# Fitting a minibinder to a RelE/RelB antitoxin

The binder covers a stretch of strands and loops, along with an adjoining acidic helix, on the antitoxin of an Actinomycetes RelE/RelB toxin-antitoxin system.

Target sequence: MSPETSRHYASFTDARTHLRDVLDAAESGHTVTLMREGARSAVVSADRLRSFLAESLPSQAQVAHEDGAFVVFLANRPFVSEGATLDEALDDLVVSLREYALDWEDHLGKAPNHSGEWGLVQLINLSTDEQLADWVRAAQ

Starting 64-residue minibinder: SEEFYAWLADVFPDITEEELEDYFERYMRRRRRRYGDDEDEEEIREKFEKLMRRMVRILKRQRQ

A model of the two together, with the target as the first chain:
């Protein structure tokens, strides 16, 4: 093992050759950058990135029980769900978020009215269903 | 409807009609997956708009 690990790899081939060092650095909490065909990418810890996004983008979820149904929504975005129980409403909301992230990656992310949602989409993609439900509950 | 969109934009000023339609389409897919295809699109849209109006009413009450 080299006593010093590069945090920048100028080519795909170079990064591939040192992939373990890239992953070890990221796991340690460092950012590794890679160049490929003129594009610069970053490799970071998924767990640390997720935690940062969850703290930076609080859900601001609201819960109401009206007309025999639980309603859960995000205060700053028109994500709204319903269910006969709170858990069902939360599950519905998690599904809604997953569907949005897929649509964002498929086509919405290029639209001006959605381009600013990159951080939310990464939070969704980096979270388990339980973590997303907890992120929603944390506003309570 | 254009009146519904304008009313919703009072709370979510950056929302577009296209974005709202996308939210409706996702709501419709979730509803059909959970409850089957017995409801036509207009019935589902009425429920979606009712749910969104409830959300907006709650938000406006909290901002007072």
């Amino acid at each position: 093992m080299s006593p010093e690990t590069s945090r920048h790899y100028a080519s795909f081939t170079d990064a591939r050759t040192h992939l373990r060092d890239v992953l070890d650095a990221a796991e340690s909490g460092h950012t590794v950058t890679l160049m490929r065909e003129g594009a610069r990418s970053a490799v970071v810890s998924a767990d640390r990135l997720r935690s940062f996004l969850a703290e930076s983008l609080p859900s601001q979820a609201q819960v109401a029980h009206e007309d025999g149904a639980f309603v859960v929504f995000l205060a700053n975005r028109p994500f709204v769900s319903e269910g006969a129980t709170l858990d069902e409403a939360l599950d519905d909301l998690v599904v809604s978020l997953r569907e949005y992230a897929l649509d964002w990656e498929d086509h919405l992310g290029k639209a001006p009215n959605h381009s600013g949602e990159w951080g939310l989409v990464q939070l969704i993609n980096l979270s388990t269903d339980e973590q997303l439900a907890d992120w929603v509950r944390a506003a309570q | 409807s254009e009146e519904f969109y304008a009313w919703l934009a009072d709370v979510f000023p950056d929302i577009t009609e296209e974005e709202l339609e996308d939210y409706f389409e996702r709501y419709m897919r979730r509803r059909r997956r959970r409850y089957g295809d017995d409801e036509d699109e207009e019935e589902i849209r009425e429920k979606f708009e009712k749910l969104m109006r409830r959300m907006v009413r709650i938000l406006k009450r909290q901002r007072q």

Every structure and effect described here comes from a computed prediction of the interface, not from measurement. Each candidate is compared with the parent sequence, the best design so far, and its replacements carry forward only where stated. Residues belong to the binder unless marked as the target's.

## Helix 2 and the acidic surface

Q: What do E19->N and R30->N do?

A: The candidate ranks worse. In the parent sequence, E19 touches target H114, while R30 forms a salt bridge with target D92 and hydrogen bonds with target S96 and V80. Short, neutral asparagine probably cannot replace that reach, but the candidate's placement is too uncertain to tell.

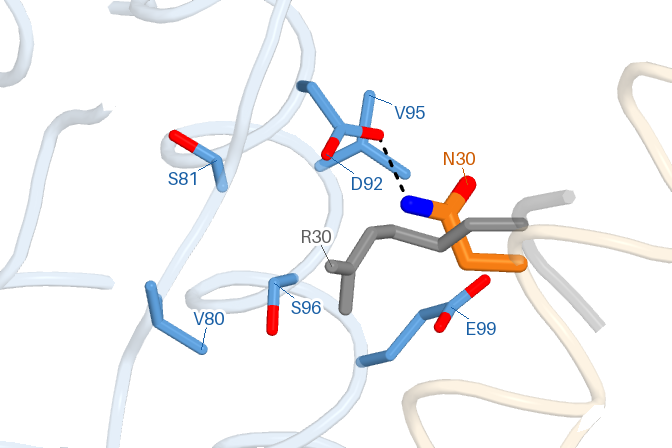
R30->N near target D92, V95 and S96, with the old side chain gray, the new one orange and target residues blue. Throughout, dashed lines are the polar contacts of just the one model drawn; the text follows the consensus of the predictions, so the two can differ.

Q: How do T16->P, R33->V and I58->V fare?

A: The predicted effect is neutral. Position 16 still grazes target N113, position 33 loses only a marginal contact with target V95, and V58 still meets target F73.

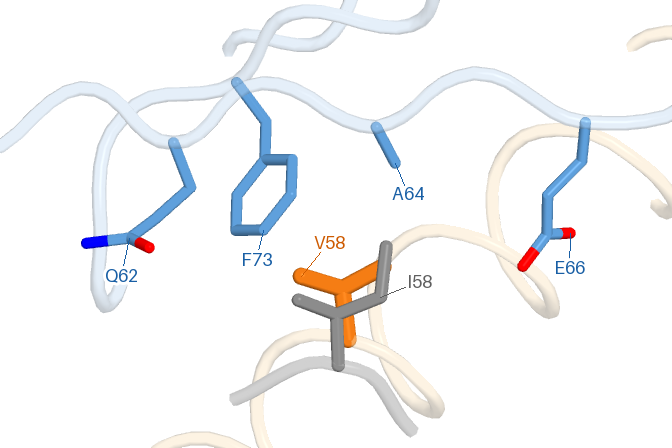
I58->V beside target A64 and F73.

Q: What follows from R26->L and R54->K?

A: The modelled interaction gets stronger, and this becomes the parent sequence. L26 stays against target E99 and Y100 but loses the salt bridge to target D103. K54 pairs with target D67 and E82 instead of E66 and D67, and D22 gains contacts with target L108 and H114. Neither replacement can be credited alone.

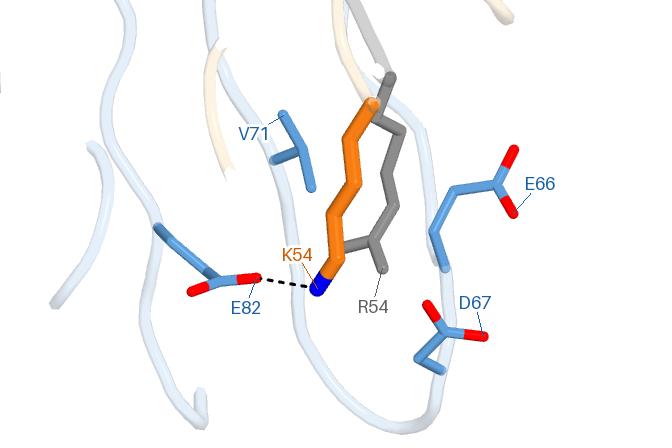
R54->K among target E66, D67 and E82.

## The target's strands and nearby loops

Q: What about L51->N, K54->H and I58->K, all in helix 3?

A: The combination is computed to be unfavorable. H54 lacks lysine's salt bridges, as expected of a mostly uncharged side chain. N51 and K58 gain hydrogen bonds but bring polar groups near target V80 and F73, which may prefer hydrocarbon.

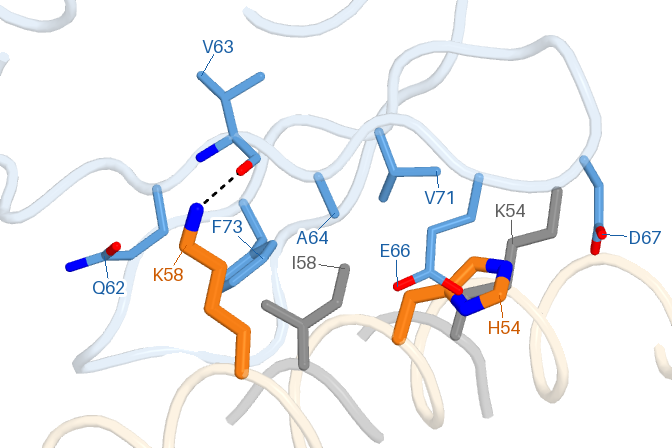
I58->K and K54->H near target E66, D67 and F73.

Q: How do I15->R, R29->K and L51->T compare?

A: They rank far worse. K29 preserves the salt bridge to target D103, so suspicion falls elsewhere. R15 leaves target P78 and, despite pairing with target E117, approaches the like charge of target R77. The smaller T51 loses target S81.

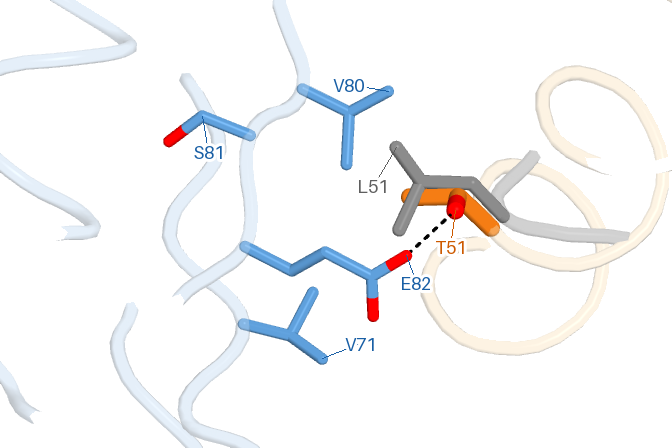
L51->T over target V80, S81 and E82.

Q: What happens with F12->E, I15->V and R33->L?

A: The modelled interaction gets weaker. F12 and I15 cover the target loop around P78, and neither successor keeps a steady contact. L33 also forfeits a salt bridge to target E99. Both the lost nonpolar cover and the lost charge may matter.

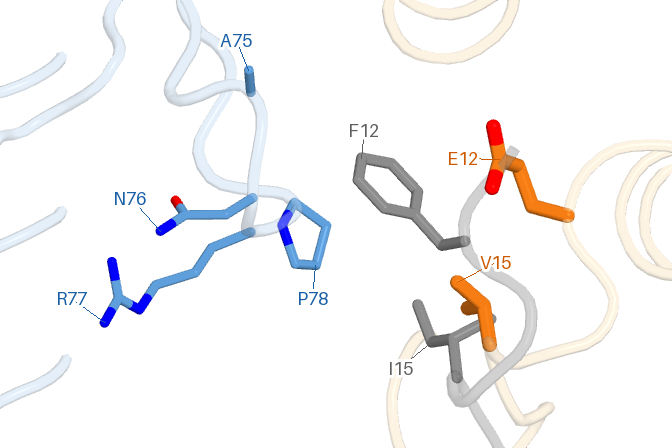
F12->E and I15->V by target N76, R77 and P78.

Q: What is the effect of E19->D and I58->L?

A: The ranking is essentially unchanged. D19 adds a hydrogen bond to target N113, while L58 keeps target A64 and F73 but loses target E66 and V71. These conservative replacements may be individually mild or may offset each other.

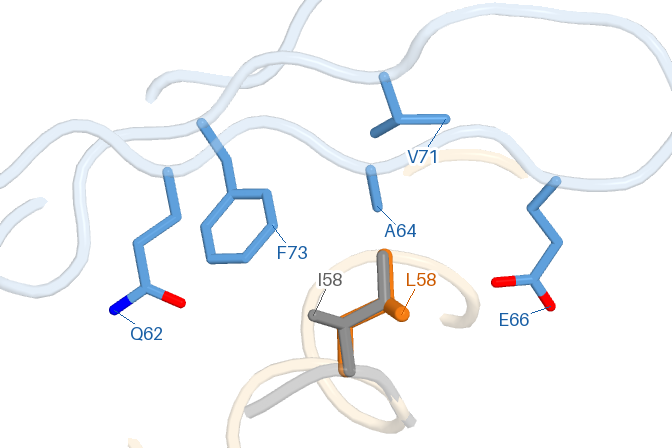
I58->L near target A64, V71 and F73.

Q: Where do E19->K, L51->M and L59->R lead?

A: The predicted effect is strongly negative. K19 trades target N113 for a salt bridge with target E117, M51 exchanges target S81 for V71, and R59 hydrogen-bonds to the backbone of target A75. Placing charge against target F73 may be costly, but the contacts do not clearly explain so large a drop.

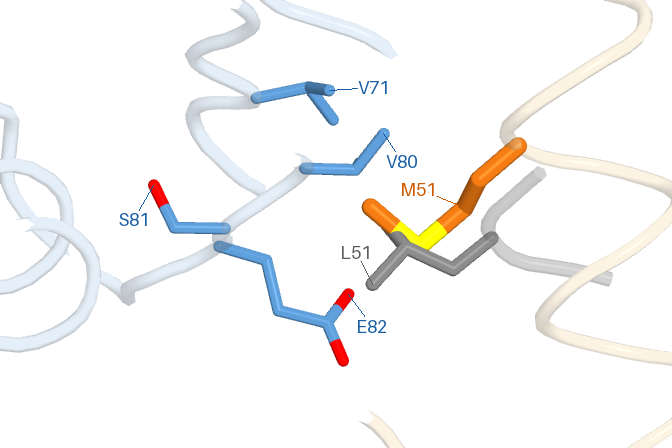
L51->M beside target V71, V80 and E82.

Q: What do E19->D, L26->R and M55->Q produce?

A: The modelled interaction gets much stronger, giving a new parent sequence. Q55 keeps methionine's contacts with target F73 and V80 and adds hydrogen bonds to the backbone of target L74, R77 and F79. An amide both donates and accepts, which plausibly suits this loop. D19 also bonds to target N113 and H114, and R26 recovers target D103, so the gain may be shared.

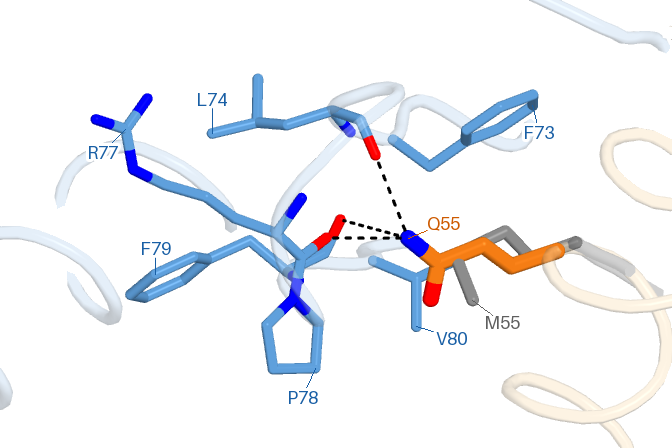
M55->Q among target F73, L74, R77 and F79.

## Helices 2 and 3 side by side

Q: How does a candidate with Y27->H, R34->Y and K54->H rank?

A: It ranks far worse. H27 loses a hydrogen bond to target E82, and positions 34 and 54 lose salt bridges to target D92 and D67. New hydrogen bonds from Y34 and H54 seem poor substitutes for positive charge on this acidic surface.

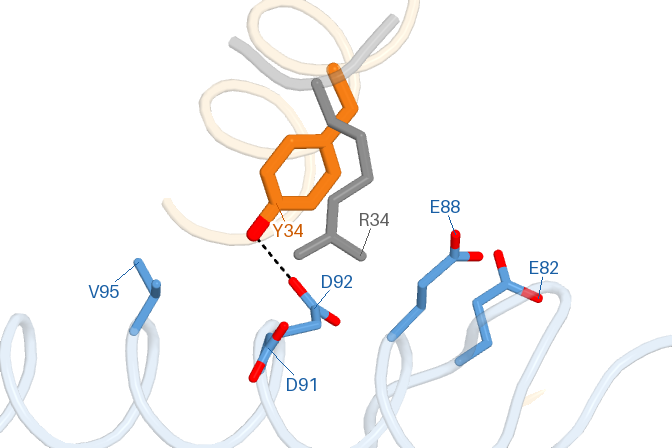
R34->Y near target E88 and D92.

Q: What comes of L51->V, K54->S and I58->V?

A: The set is computed to be highly unfavorable. V51 no longer reaches target S81, and S54 has no charge to pair with target D67. Since I58->V appears in an earlier neutral candidate, the other two replacements are likelier causes.

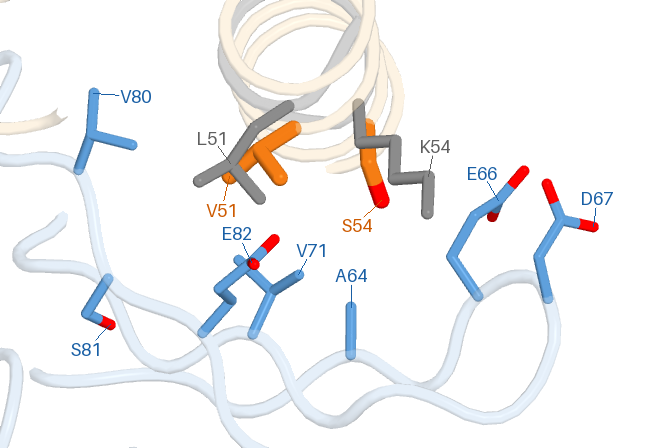
L51->V and K54->S near target D67, V80 and S81.

Q: And Y23->M with M52->K?

A: The modelled interaction stays about level. M23 retains target P78 but lets go of target F79, while K52 bonds to the backbone of target P78 and rests against target V80. Gains and losses may balance.

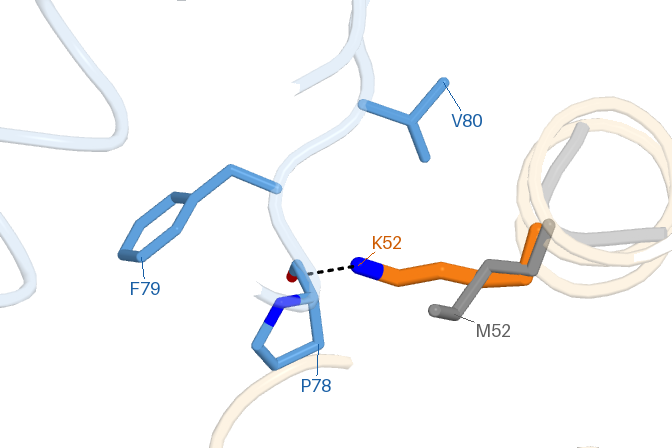
M52->K beside target P78, F79 and V80.

Q: What results from I15->T, R34->H and I58->H?

A: The modelled interaction gets much weaker. T15 only skims target P78, and H34 loses arginine's links to target E88 and D92. H58 still touches target F73, though with a more polar side chain. Any of these could contribute.

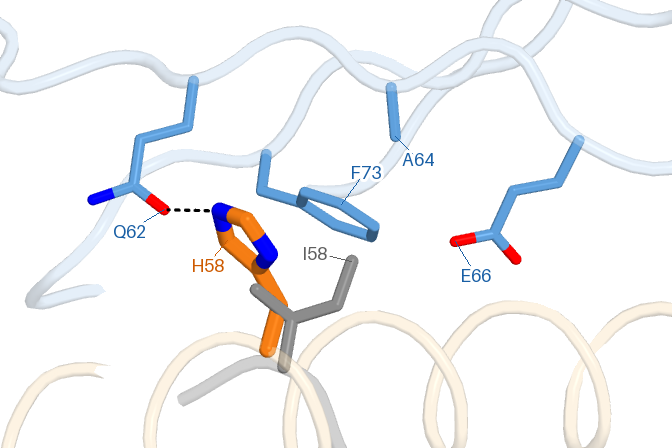
I58->H near target A64 and F73.

## Around the target's proline loop

Q: How do I15->L, Q55->M and I58->V perform?

A: They rank far worse. M55 still lies against target F73 and V80 but cannot make glutamine's backbone hydrogen bonds. This supports a role for the amide without isolating it, because L15 also draws back from target P78.

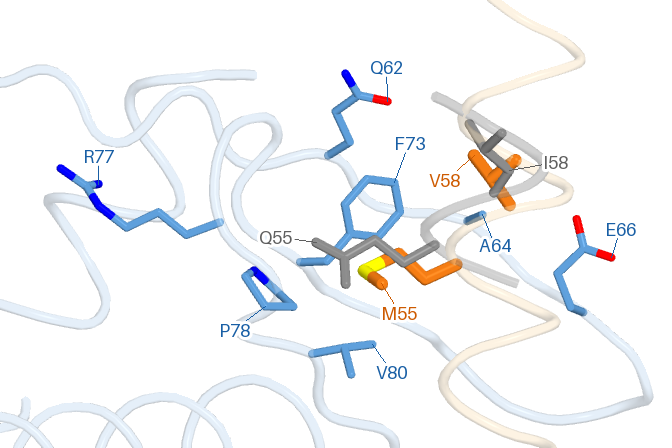
Q55->M and I58->V near target F73, P78 and V80.

Q: What do Y23->R, E25->R and M52->N change?

A: The predicted effect is positive, and all three enter the parent sequence. R23 gives up target F79 but hydrogen-bonds to the backbone of target P78. N52 leaves that proline and only brushes target V80, while position 25 has no lasting contact before or after. The added positive charge may also suit the acidic target at a distance.

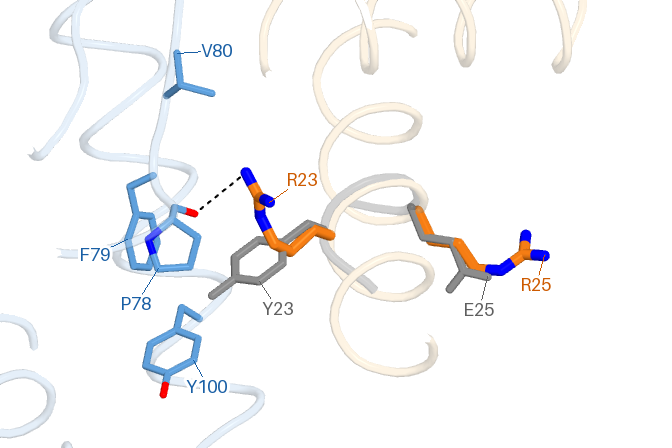
Y23->R and E25->R with target P78, F79 and Y100.

Q: What about D22->E, L59->I and Q62->R?

A: The candidate ranks about the same. I59 retains target F73 and A75, and R62 preserves the hydrogen bond to target Q62. E22 bonds to target H107 but nears negative target D103, perhaps cancelling any benefit.

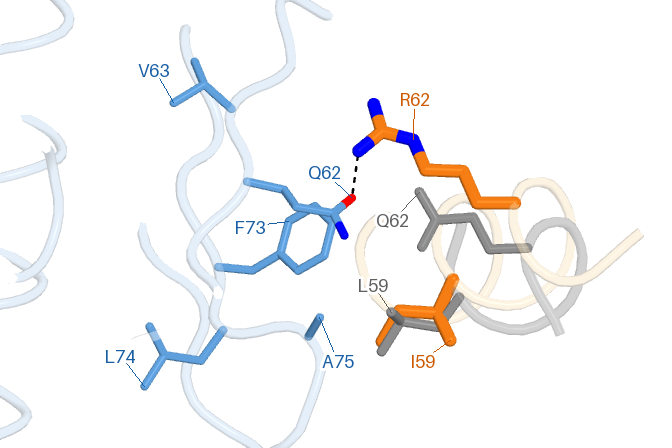
L59->I and Q62->R beside target Q62, F73 and A75.

Q: What happens with F12->L, R33->H and L59->Y?

A: The predicted effect is sharply negative. L12 loses target N76, Y59 loses target A75, and H33 drops the salt bridge to target E99. K50 and K54 also lose their salt bridges with target D67, suggesting a wider disturbance of the fit.

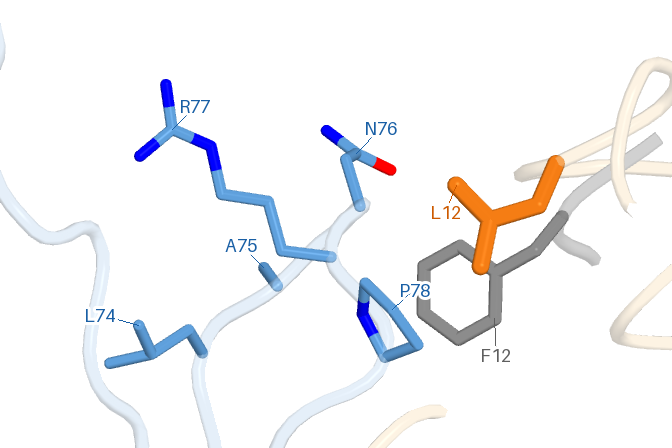
F12->L by target N76, R77 and P78.

Q: How do R26->Q, L51->E and Q55->I fare?

A: They are computed to be very unfavorable. Q26 reduces the salt bridge with target D103 to a hydrogen bond, E51 faces the like charge of target E82, and I55 lacks the amide that bonds to the target backbone. Each is a plausible cost.

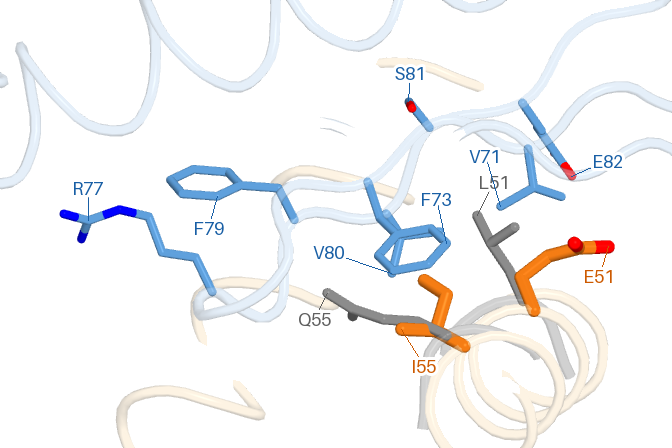
Q55->I and L51->E near target F73, V80 and E82.

## What the target wants

The best design comes from the Y23->R, E25->R and M52->N candidate, which inherits E19->D, R54->K and M55->Q. It ranks far better than the start, and its interface is predicted with confidence.

Final sequence: SEEFYAWLADVFPDITEEDLEDRFRRYMRRRRRRYGDDEDEEEIREKFEKLNRKQVRILKRQRQ

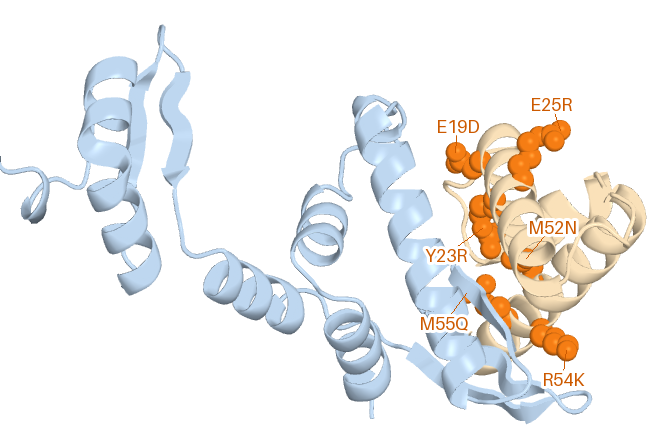
The final complex, with the target pale blue, the binder pale orange and side chains that differ from the start as orange spheres.

Because replacements come in groups, preferences at single positions are inferences. The predictions favor glutamine at 55, bonding to the backbone of target L74, R77 and F79. Around it they favor nonpolar side chains: F12 and I15 over target P78, L51 across target V71 and V80, and aliphatic residues at 58 and 59 against target F73.

Toward the acidic patches they favor long, positive side chains: R30, R33 and R34 by target D92 and E99, and K54 by target D67. D19 and R23 supply further hydrogen bonds, while positions 26 and 52 appear to accept varied chemistry. The predictions argue against removing those positive charges, losing the amide at 55, putting short or polar residues at 51, or adding polar groups at 12, 15, 58 and 59, even when a new hydrogen bond comes with the replacement.